A binder for this site on the major tail protein has to solve a mixed chemical problem. Aromatic side chains and glycines offer surfaces to cover, but they lie among acidic and basic residues, many of them in loops, that need either water or a polar partner. We examine a ranked series of variants of a 64-residue minibinder with two helices. All structures here are computed, and every statement about binding comes from a prediction of the interface, with nothing measured.

Target sequence: MACDLTGGRAKPCKDAVGGIRKVHFADFGDLGDMPLGTNDEITDMDGTFTYHTYDVKGNSSLETNINSSIENGTTFFEQVVNITLHKLSKEDNKELKLMAFGRPHVLVETFDGNVLLVGREHGAEITGGTMVTGTAMGDLQGYTLTLTANETTMPNFVNGATAADPFAGMTSATATESTQRTL

Starting binder: SEELELMKAMSERMIAKVKRALKKSKSPEKRKELERGLREFQKDYKETLELLKKAEEAEKAANN

In silico complex, binder last:
Amino acid sequence: MACDLTGGRAKPCKDAVGGIRKVHFADFGDLGDMPLGTNDEITDMDGTFTYHTYDVKGNSSLETNINSSIENGTTFFEQVVNITLHKLSKEDNKELKLMAFGRPHVLVETFDGNVLLVGREHGAEITGGTMVTGTAMGDLQGYTLTLTANETTMPNFVNGATAADPFAGMTSATATESTQRTL
Amino acid sequence: SEELELMKAMSERMIAKVKRALKKSKSPEKRKELERGLREFQKDYKETLELLKKAEEAEKAANN
């Protein structure tokens, strides 16, 4: 990684990848303490929790906007996840929307194998979404959902994630993937 | 409204969960995070209850 050539940066290893492949949701607070490394990466999680995984279409995105609040005299990072889900049942769609109202921690798995945490301290709030309705294209469009978190950092890389387990590097965590896609 | 009832149930679940986490947490930083989250869930719950009350009153009026 960029990174790796100089021990800290460098290069533009971070990229605008073609899309996000999966998102993982955990209830607010379930990840436990999440210490940061020197580059604001998540080095561990000490929670015992379940998480829920959704495959997403490649047009999903994670964007971060830097904002200064004159009223509060502070700078914050607006982390915005736009996800487009594959064909969902009405029950899956409803349950995902309800999970999003719970201010979840959202882990975004990129096409190149990185996992980024959105909403480390405050969780993410649903700020938008659309329903795919009654057309011949309904199966192809899926459901869209926008979640936004306001944080003091960029979205955090999660150390040691693997394709099989986004929490593989979180040695203090006991994480269990829910086989049900509902809350 | 069914959606509002589910939001109410979710808020109740999250409030209970965070309260339990607060009883167990000894870290001052974690407690501050949990207390902030609890206030947000309680605010959401109160708003949902108000919306449910308005919806029930409207349904009752329409059925008269």
């Amino acid at each position: 990684m960029a990174c790796d050539l100089t021990g800290g940066r460098a290069k533009p290893c971070k990229d605008a990848v073609g899309g996000i492949r999966k998102v993982h949701f955990a209830d607010f607070g379930d990840l436990g303490d999440m210490p940061l490394g020197t580059n604001d990466e998540i080095t561990d999680m000490d929670g015992t929790f379940t998480y829920h995984t959704y495959d997403v279409k490649g047009n999903s995105s994670l964007e971060t906007n830097i904002n200064s609040s004159i009223e509060n005299g502070t700078t914050f990072f607006e982390q915005v996840v736009n996800i487009t889900l594959h064909k969902l049942s009405k029950e899956d769609n409803k349950e995902l929307k309800l999970m999003a109202f719970g201010r979840p921690h959202v882990l975004v798995e990129t096409f190149d194998g990185n996992v980024l945490l959105v909403g480390r301290e405050h969780g993410a709030e649903i700020t938008g979404g659309t329903m795919v309705t009654g057309t011949a294209m309904g199966d192809l469009q899926g459901y869209t959902l926008t979640l936004t978190a306001n944080e003091t950092t960029m979205p955090n890389f999660v150390n040691g994630a693997t394709a099989a387990d986004p929490f593989a590097g979180m040695t203090s965590a006991t994480a269990t993937e829910s086989t049900q896609r509902t809350l | 409204s069914e959606e509002l009832e589910l939001m109410k149930a979710m808020s109740e679940r999250m409030i209970a969960k965070v309260k339990r986490a607060l009883k167990k947490s000894k870290s001052p930083e974690k407690r501050k995070e949990l207390e902030r989250g609890l206030r947000e869930f309680q605010k959401d719950y109160k708003e949902t209850l108000e919306l449910l009350k308005k919806a029930e009153e409207a349904e009752k009026a329409a059925n008269n």

Each step mutates the baseline, meaning the best design so far. Mutated residues always belong to the binder.

## Step 1: R36Y

Arg36, on helix 2, lies against the target's His122 and forms a hydrogen bond with it. With tyrosine in its place, predicted affinity rises sharply, and R36Y enters the baseline. Tyr36 still rests on His122 and now hydrogen-bonds to target Arg103, while binder Asp44 loses its salt bridge to that arginine. A flat, rigid ring probably covers the histidine better than a flexible, charged chain.

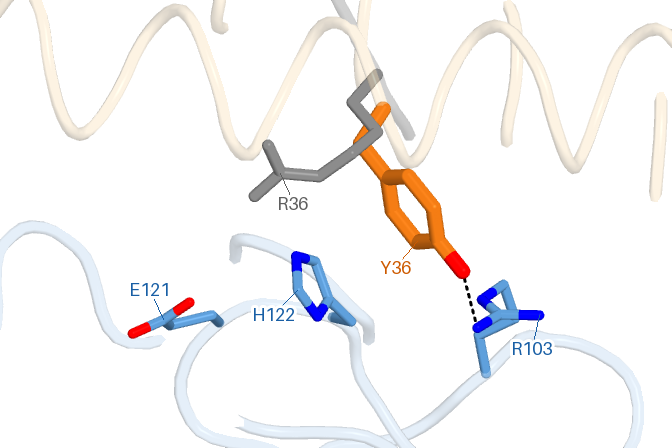
R36Y, with the old side chain in gray, the new one in orange, and target Arg103, Glu121 and His122 in blue. Throughout, dashed lines are the polar contacts of just the one model drawn; the text follows the consensus of the predictions, so the two can differ.

## Step 2: E2Q

Glu2, at the start of helix 1, only grazes target Lys94. Changing it to glutamine leaves predicted binding about the same, so the baseline stays. Gln2 has no lasting contact with the target, which suggests that the original touch contributes little.

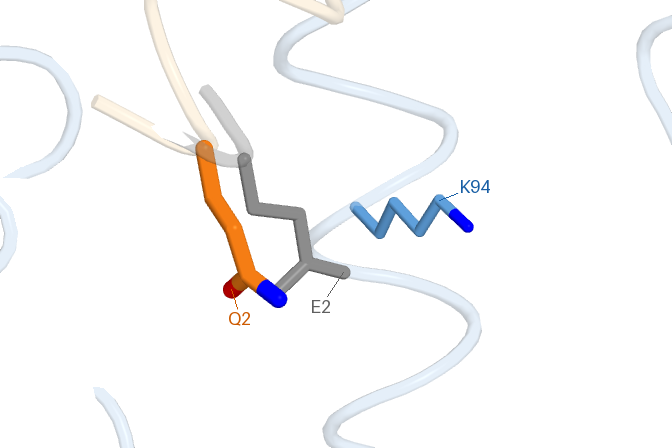
E2Q beside target Lys94.

## Step 3: K30E

Lys30, on helix 2, sits against target Gly32 and hydrogen-bonds to its backbone. Predicted binding is far weaker with glutamate, and Lys30 is kept. The variant cannot be placed reliably on the target, so its contacts are unknown. Chemistry offers a likely reason: glutamate cannot donate a hydrogen bond to a backbone carbonyl, and it brings negative charge toward an already acidic loop.

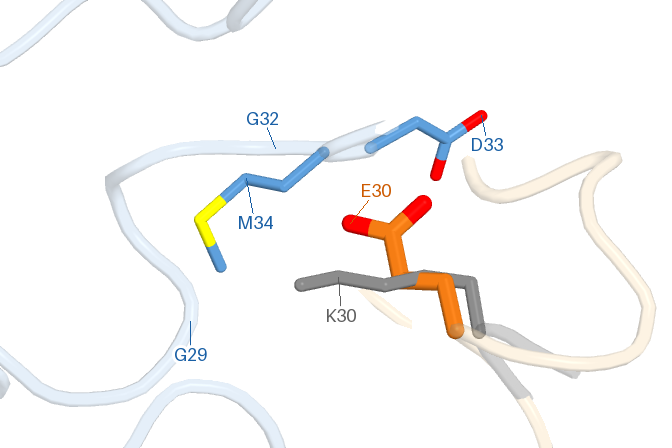
K30E laid onto the earlier design's pose, with target Gly29, Gly32, Asp33 and Met34.

## Step 4: Y36Q

Glutamine now replaces Tyr36, which touches target His122 and hydrogen-bonds to Arg103. Predicted affinity falls steeply, so tyrosine stays. Gln36 hardly reaches His122, and the salt bridge from binder Glu40 to Arg103 disappears. A side chain capable of hydrogen bonding seems insufficient here without the broad face of a ring.

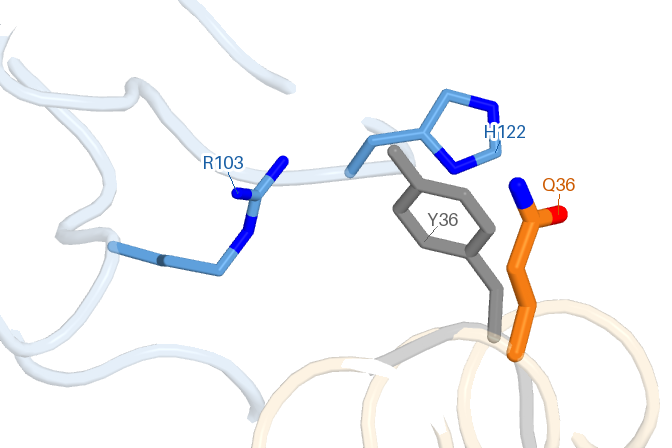
Y36Q with target Arg103 and His122.

## Step 5: E2R

This mutation reverses the charge of Glu2, which brushes target Lys94. There is no appreciable change in predicted affinity, and the baseline keeps glutamate. Arg2 puts a positive charge near the lysine, but at the end of a helix it may have enough freedom and surrounding water to soften the repulsion.

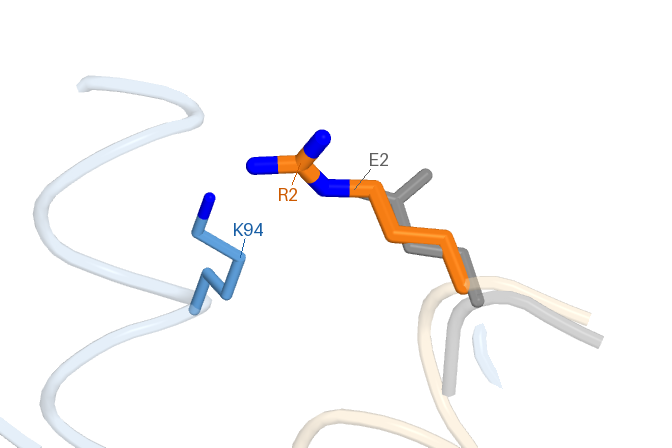
E2R beside target Lys94.

## Step 6: F41Q

Phe41, on helix 2, nestles against target Phe28, Gly102 and Arg103. Substituting glutamine makes predicted binding much weaker, and the mutation is dropped. No trustworthy arrangement of the complex emerges. We can only infer that a polar amide is a poor replacement for a ring covering this largely nonpolar patch.

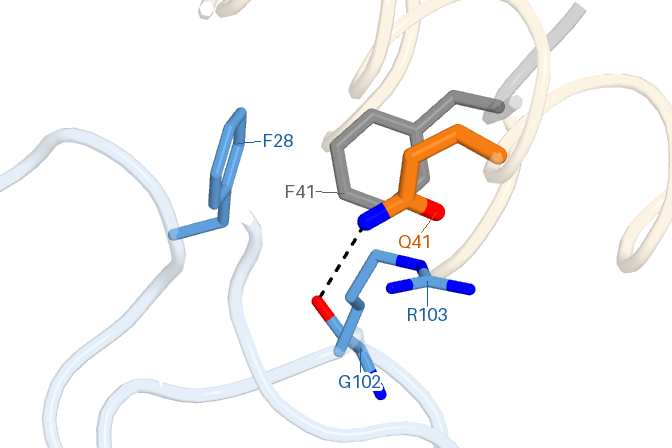
F41Q with target Phe28, Gly102 and Arg103.

## Step 7: D44N

In the baseline, Asp44 on helix 2 leans on target Phe101. Predicted affinity holds level with asparagine, which is not carried forward. Asn44 makes no persistent contact, binder Met10 gains one with target Gly102, and binder Tyr36 loses its hydrogen bond to Arg103. That bond may therefore be a minor part of what tyrosine provides.

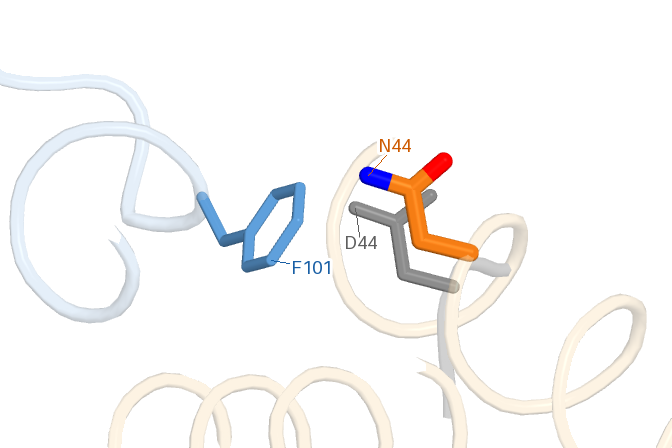
D44N near target Phe101.

## Step 8: M10D

Met10, on helix 1, contacts target Phe101 and here becomes aspartate. Predicted binding is essentially unchanged, and methionine remains. Asp10 forms a salt bridge with target Arg181, while the hydrogen bond from binder Tyr36 again disappears. The new ion pair may offset the lost nonpolar contact.

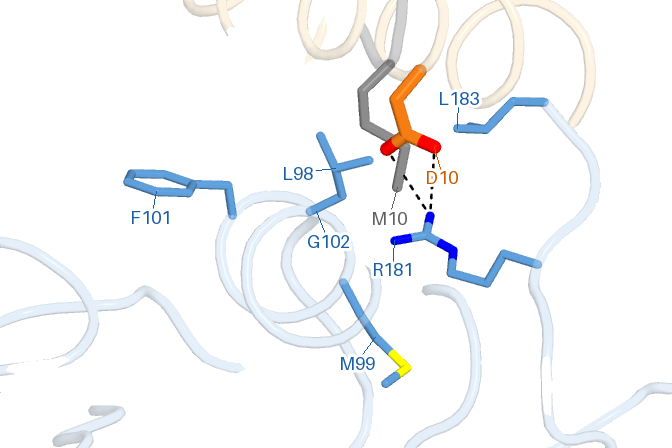
M10D among target Leu98, Phe101, Arg181 and Leu183.

## Step 9: A21Y

Ala21, on helix 1, has no regular partner on the target. Tyrosine here makes predicted binding stronger, and A21Y joins R36Y in the baseline. Tyr21 lies over target Gly29 and Asp30 and hydrogen-bonds to the aspartate. Binder Glu29 also ceases to sit close to target Glu121, a like charge. The gain plausibly comes from reach: the ring covers loop surface that alanine cannot, and its hydroxyl finds a partner.

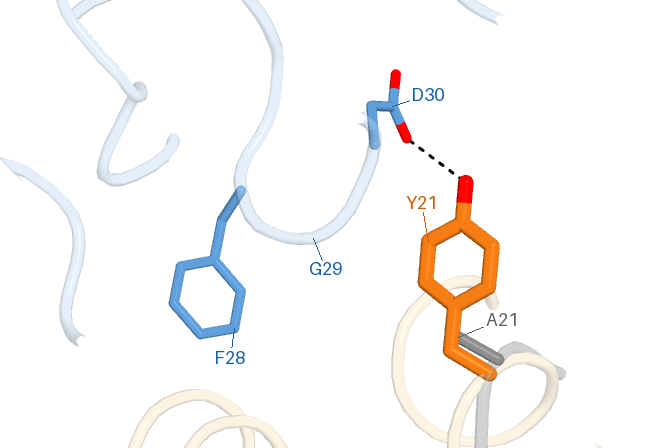
A21Y with target Phe28, Gly29 and Asp30.

## Step 10: M10H

In the new baseline, Met10 touches target Leu98, Arg181 and Leu183. Histidine makes little difference to predicted affinity and is not adopted. His10 stays against Leu98 and hydrogen-bonds to its backbone, while binder Arg13 loses its contacts with target Asp27 and Leu183. Position 10 appears to accept quite different side chains, each finding its own partners.

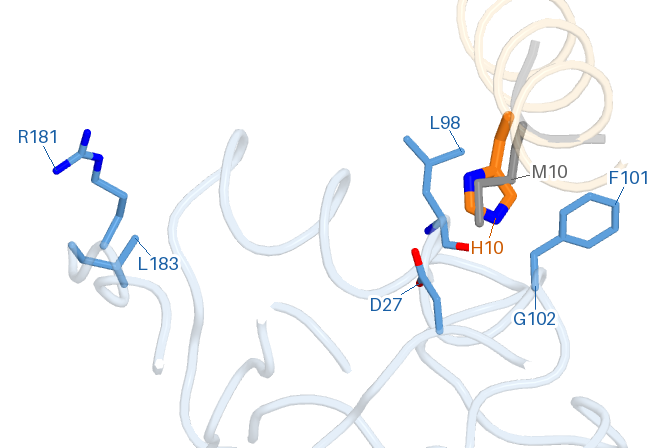
M10H among target Asp27, Leu98, Phe101, Arg181 and Leu183.

## Step 11: L34A

Leu34, on helix 2, makes only glancing contact with target Phe28 and Gly29. Trimming it to alanine causes a large fall in predicted affinity, so leucine stays.

Ala34 does not engage the target, and other contacts shift. Binder Arg13 leaves target Leu183, Tyr21 no longer rests on target Asp30, and Tyr36 loses its hydrogen bond. Binder Met10 and Asp44 gain contacts with target Phe101 and Arg103, respectively. The small direct contact does not explain so large an effect. Leucine may brace the two helices and so position its neighbours.

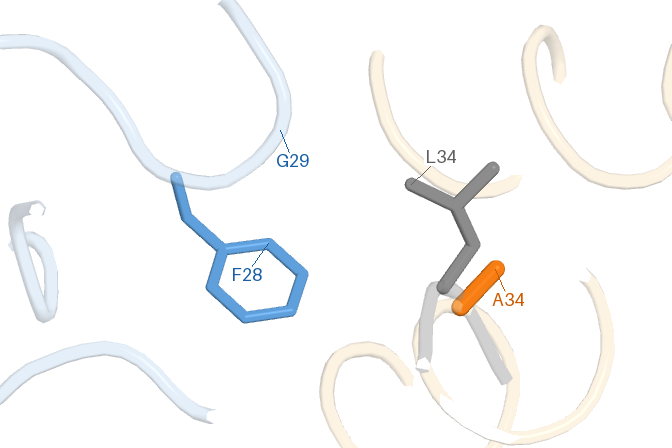
L34A with target Phe28 and Gly29.

## Step 12: Y36T

Tyr36, still in contact with target His122 and Arg103, becomes threonine. Predicted binding is weaker, and the baseline is unchanged. Thr36 keeps a hydroxyl but scarcely meets His122. Taken with arginine and glutamine, this points to the aromatic ring as the useful feature.

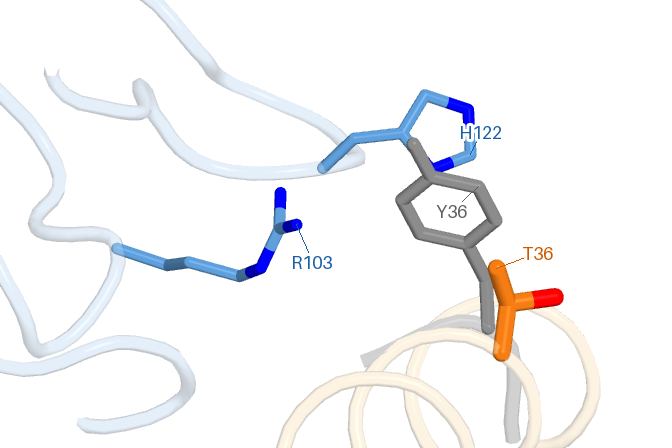
Y36T with target Arg103 and His122.

## Step 13: F41S

Serine replaces Phe41, removing the ring that meets target Phe28, Gly102 and Arg103. Predicted affinity drops a long way, and phenylalanine is retained. Ser41 just skims Arg103, and binder Tyr36 and Glu40 lose their polar links to that arginine, although binder Asp44 picks up target Phe101. Both substitutions at position 41 suggest a need for nonpolar bulk, which may also hold Arg103 in place.

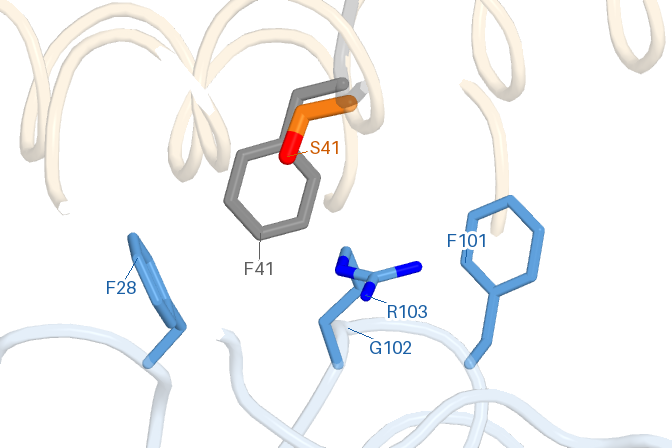
F41S with target Phe28, Phe101, Gly102 and Arg103.

## Step 14: R13S

Arg13, on helix 1, forms a salt bridge with target Asp27 and touches Leu183, but also lies near the target's positive Arg181. With serine, predicted binding is much as before, and the baseline stands. Ser13 has only faint contact with Arg181 and Leu183. Removing an attraction and a repulsion together may leave little net effect.

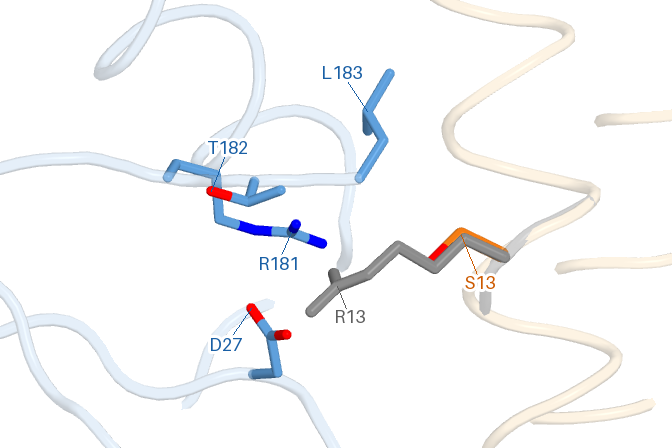
R13S with target Asp27, Arg181, Thr182 and Leu183.

## Step 15: R13L

The same Arg13, beside target Asp27, Arg181 and Leu183, now becomes leucine. Predicted affinity neither rises nor falls appreciably, so arginine stays. Leu13 retains the contact with Leu183 and has no salt bridge. Since long, small and nonpolar side chains all fare alike, this position probably carries little of the interface.

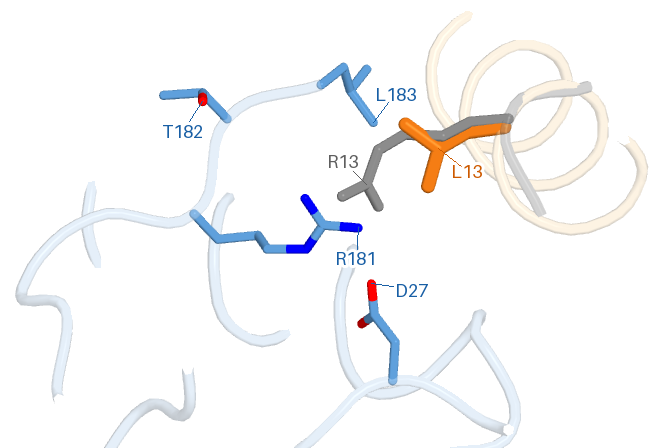
R13L with target Asp27, Arg181, Thr182 and Leu183.

## Step 16: K17R

Lys17, on helix 1, forms salt bridges with target Asp27 and Asp30 and lies against the latter. Arginine weakens predicted binding and is set aside. Arg17 keeps both salt bridges, with its chain now against Asp27, so the contacts do not readily explain the loss. Perhaps lysine's compact charged group fits better between the carboxylates.

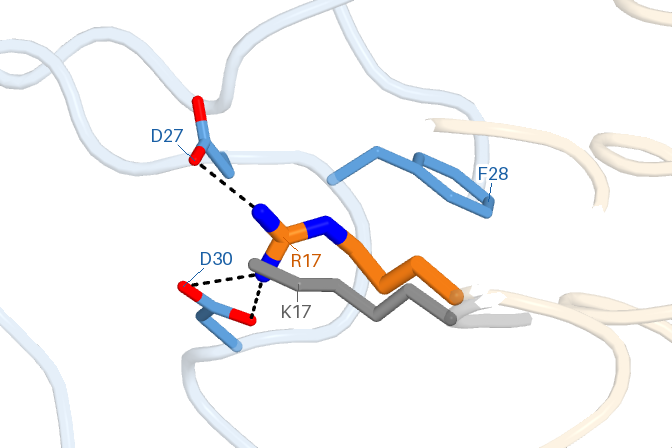
K17R with target Asp27, Phe28 and Asp30.

## Step 17: E33K

Glu33, on helix 2, rests against target Glu121, placing two negative charges close together. When it becomes lysine, predicted affinity falls, and glutamate is kept. Lys33 forms no salt bridge with Glu121, instead touching target Phe28 and hydrogen-bonding to the backbone of Arg120.

Binder Val18 loses its contact with Phe28, and binder Lys30 and Tyr36 lose their hydrogen bonds, while Met10 and Asp44 gain target Phe101 and Arg103, respectively. The lysine may disturb more than it adds. Reversing a charge to relieve a repulsion does not ensure that the new side chain points the same way.

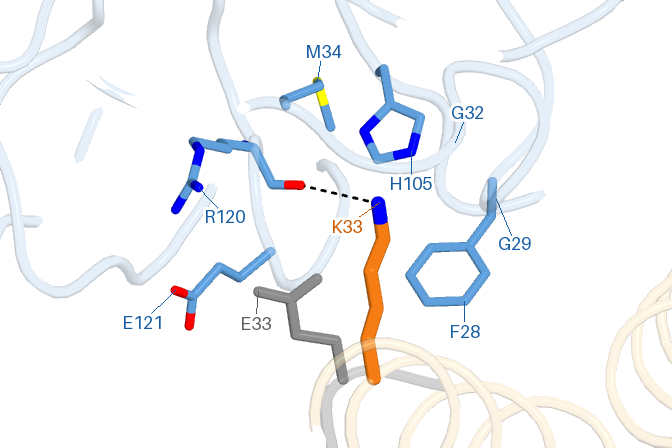
E33K with target Phe28, Gly32, Arg120 and Glu121.

## Step 18: S11F

Ser11, on helix 1, makes no sustained contact with the target. Predicted affinity rises with phenylalanine, and S11F enters the baseline. Phe11 itself only brushes target Phe101, but binder Met10 shifts from target Leu98 onto Phe101. Binder Arg13 and Lys30 lose their close packing with target Leu183 and Gly32, respectively. The benefit may be indirect, through a better nonpolar enclosure of Phe101, though the contacts do not settle this.

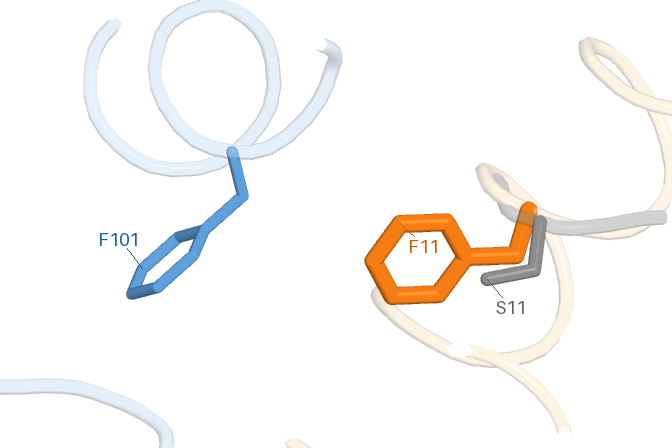
S11F near target Phe101.

## What this target wants

The best design overall is R36Y+A21Y+S11F, with far stronger predicted binding than the start and a confidently modelled interface.

Final binder: SEELELMKAMFERMIAKVKRYLKKSKSPEKRKELEYGLREFQKDYKETLELLKKAEEAEKAANN

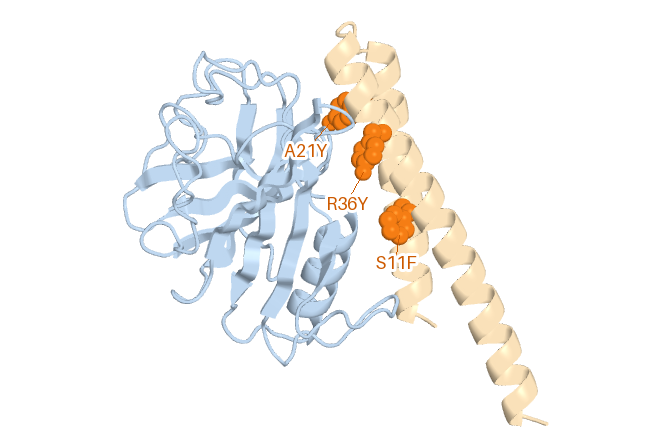
The whole final complex, with the target in pale blue, the binder in pale orange, and the side chains changed by R36Y+A21Y+S11F as orange spheres.

The predictions favor aromatic side chains on both binder helices. On helix 2, Phe41 covers target Phe28, Gly102 and Arg103, and Tyr36 lies against target His122. On helix 1, Tyr21 reaches target Gly29 and Asp30, and Phe11 sits near target Phe101. Binder Leu6, Met7, Met14 and Val18 add nonpolar contact in the final model, and Glu40 pairs with target Arg103, but these positions are untested.

At the target's acidic loop, the predictions favor lysines: Lys17 to bridge target Asp27 and Asp30, and Lys30 to bond to the backbone of target Gly32. They also favor keeping binder Leu34 and Glu33, whose direct contacts understate their apparent value. Binder positions 2, 10, 13 and 44 tolerate the substitutions tried.

The changes to avoid, all predicted to weaken binding, are polar, nonaromatic replacements at binder positions 36 and 41, charge reversal at 30 or 33, truncation to alanine at 34, and arginine in place of lysine at 17.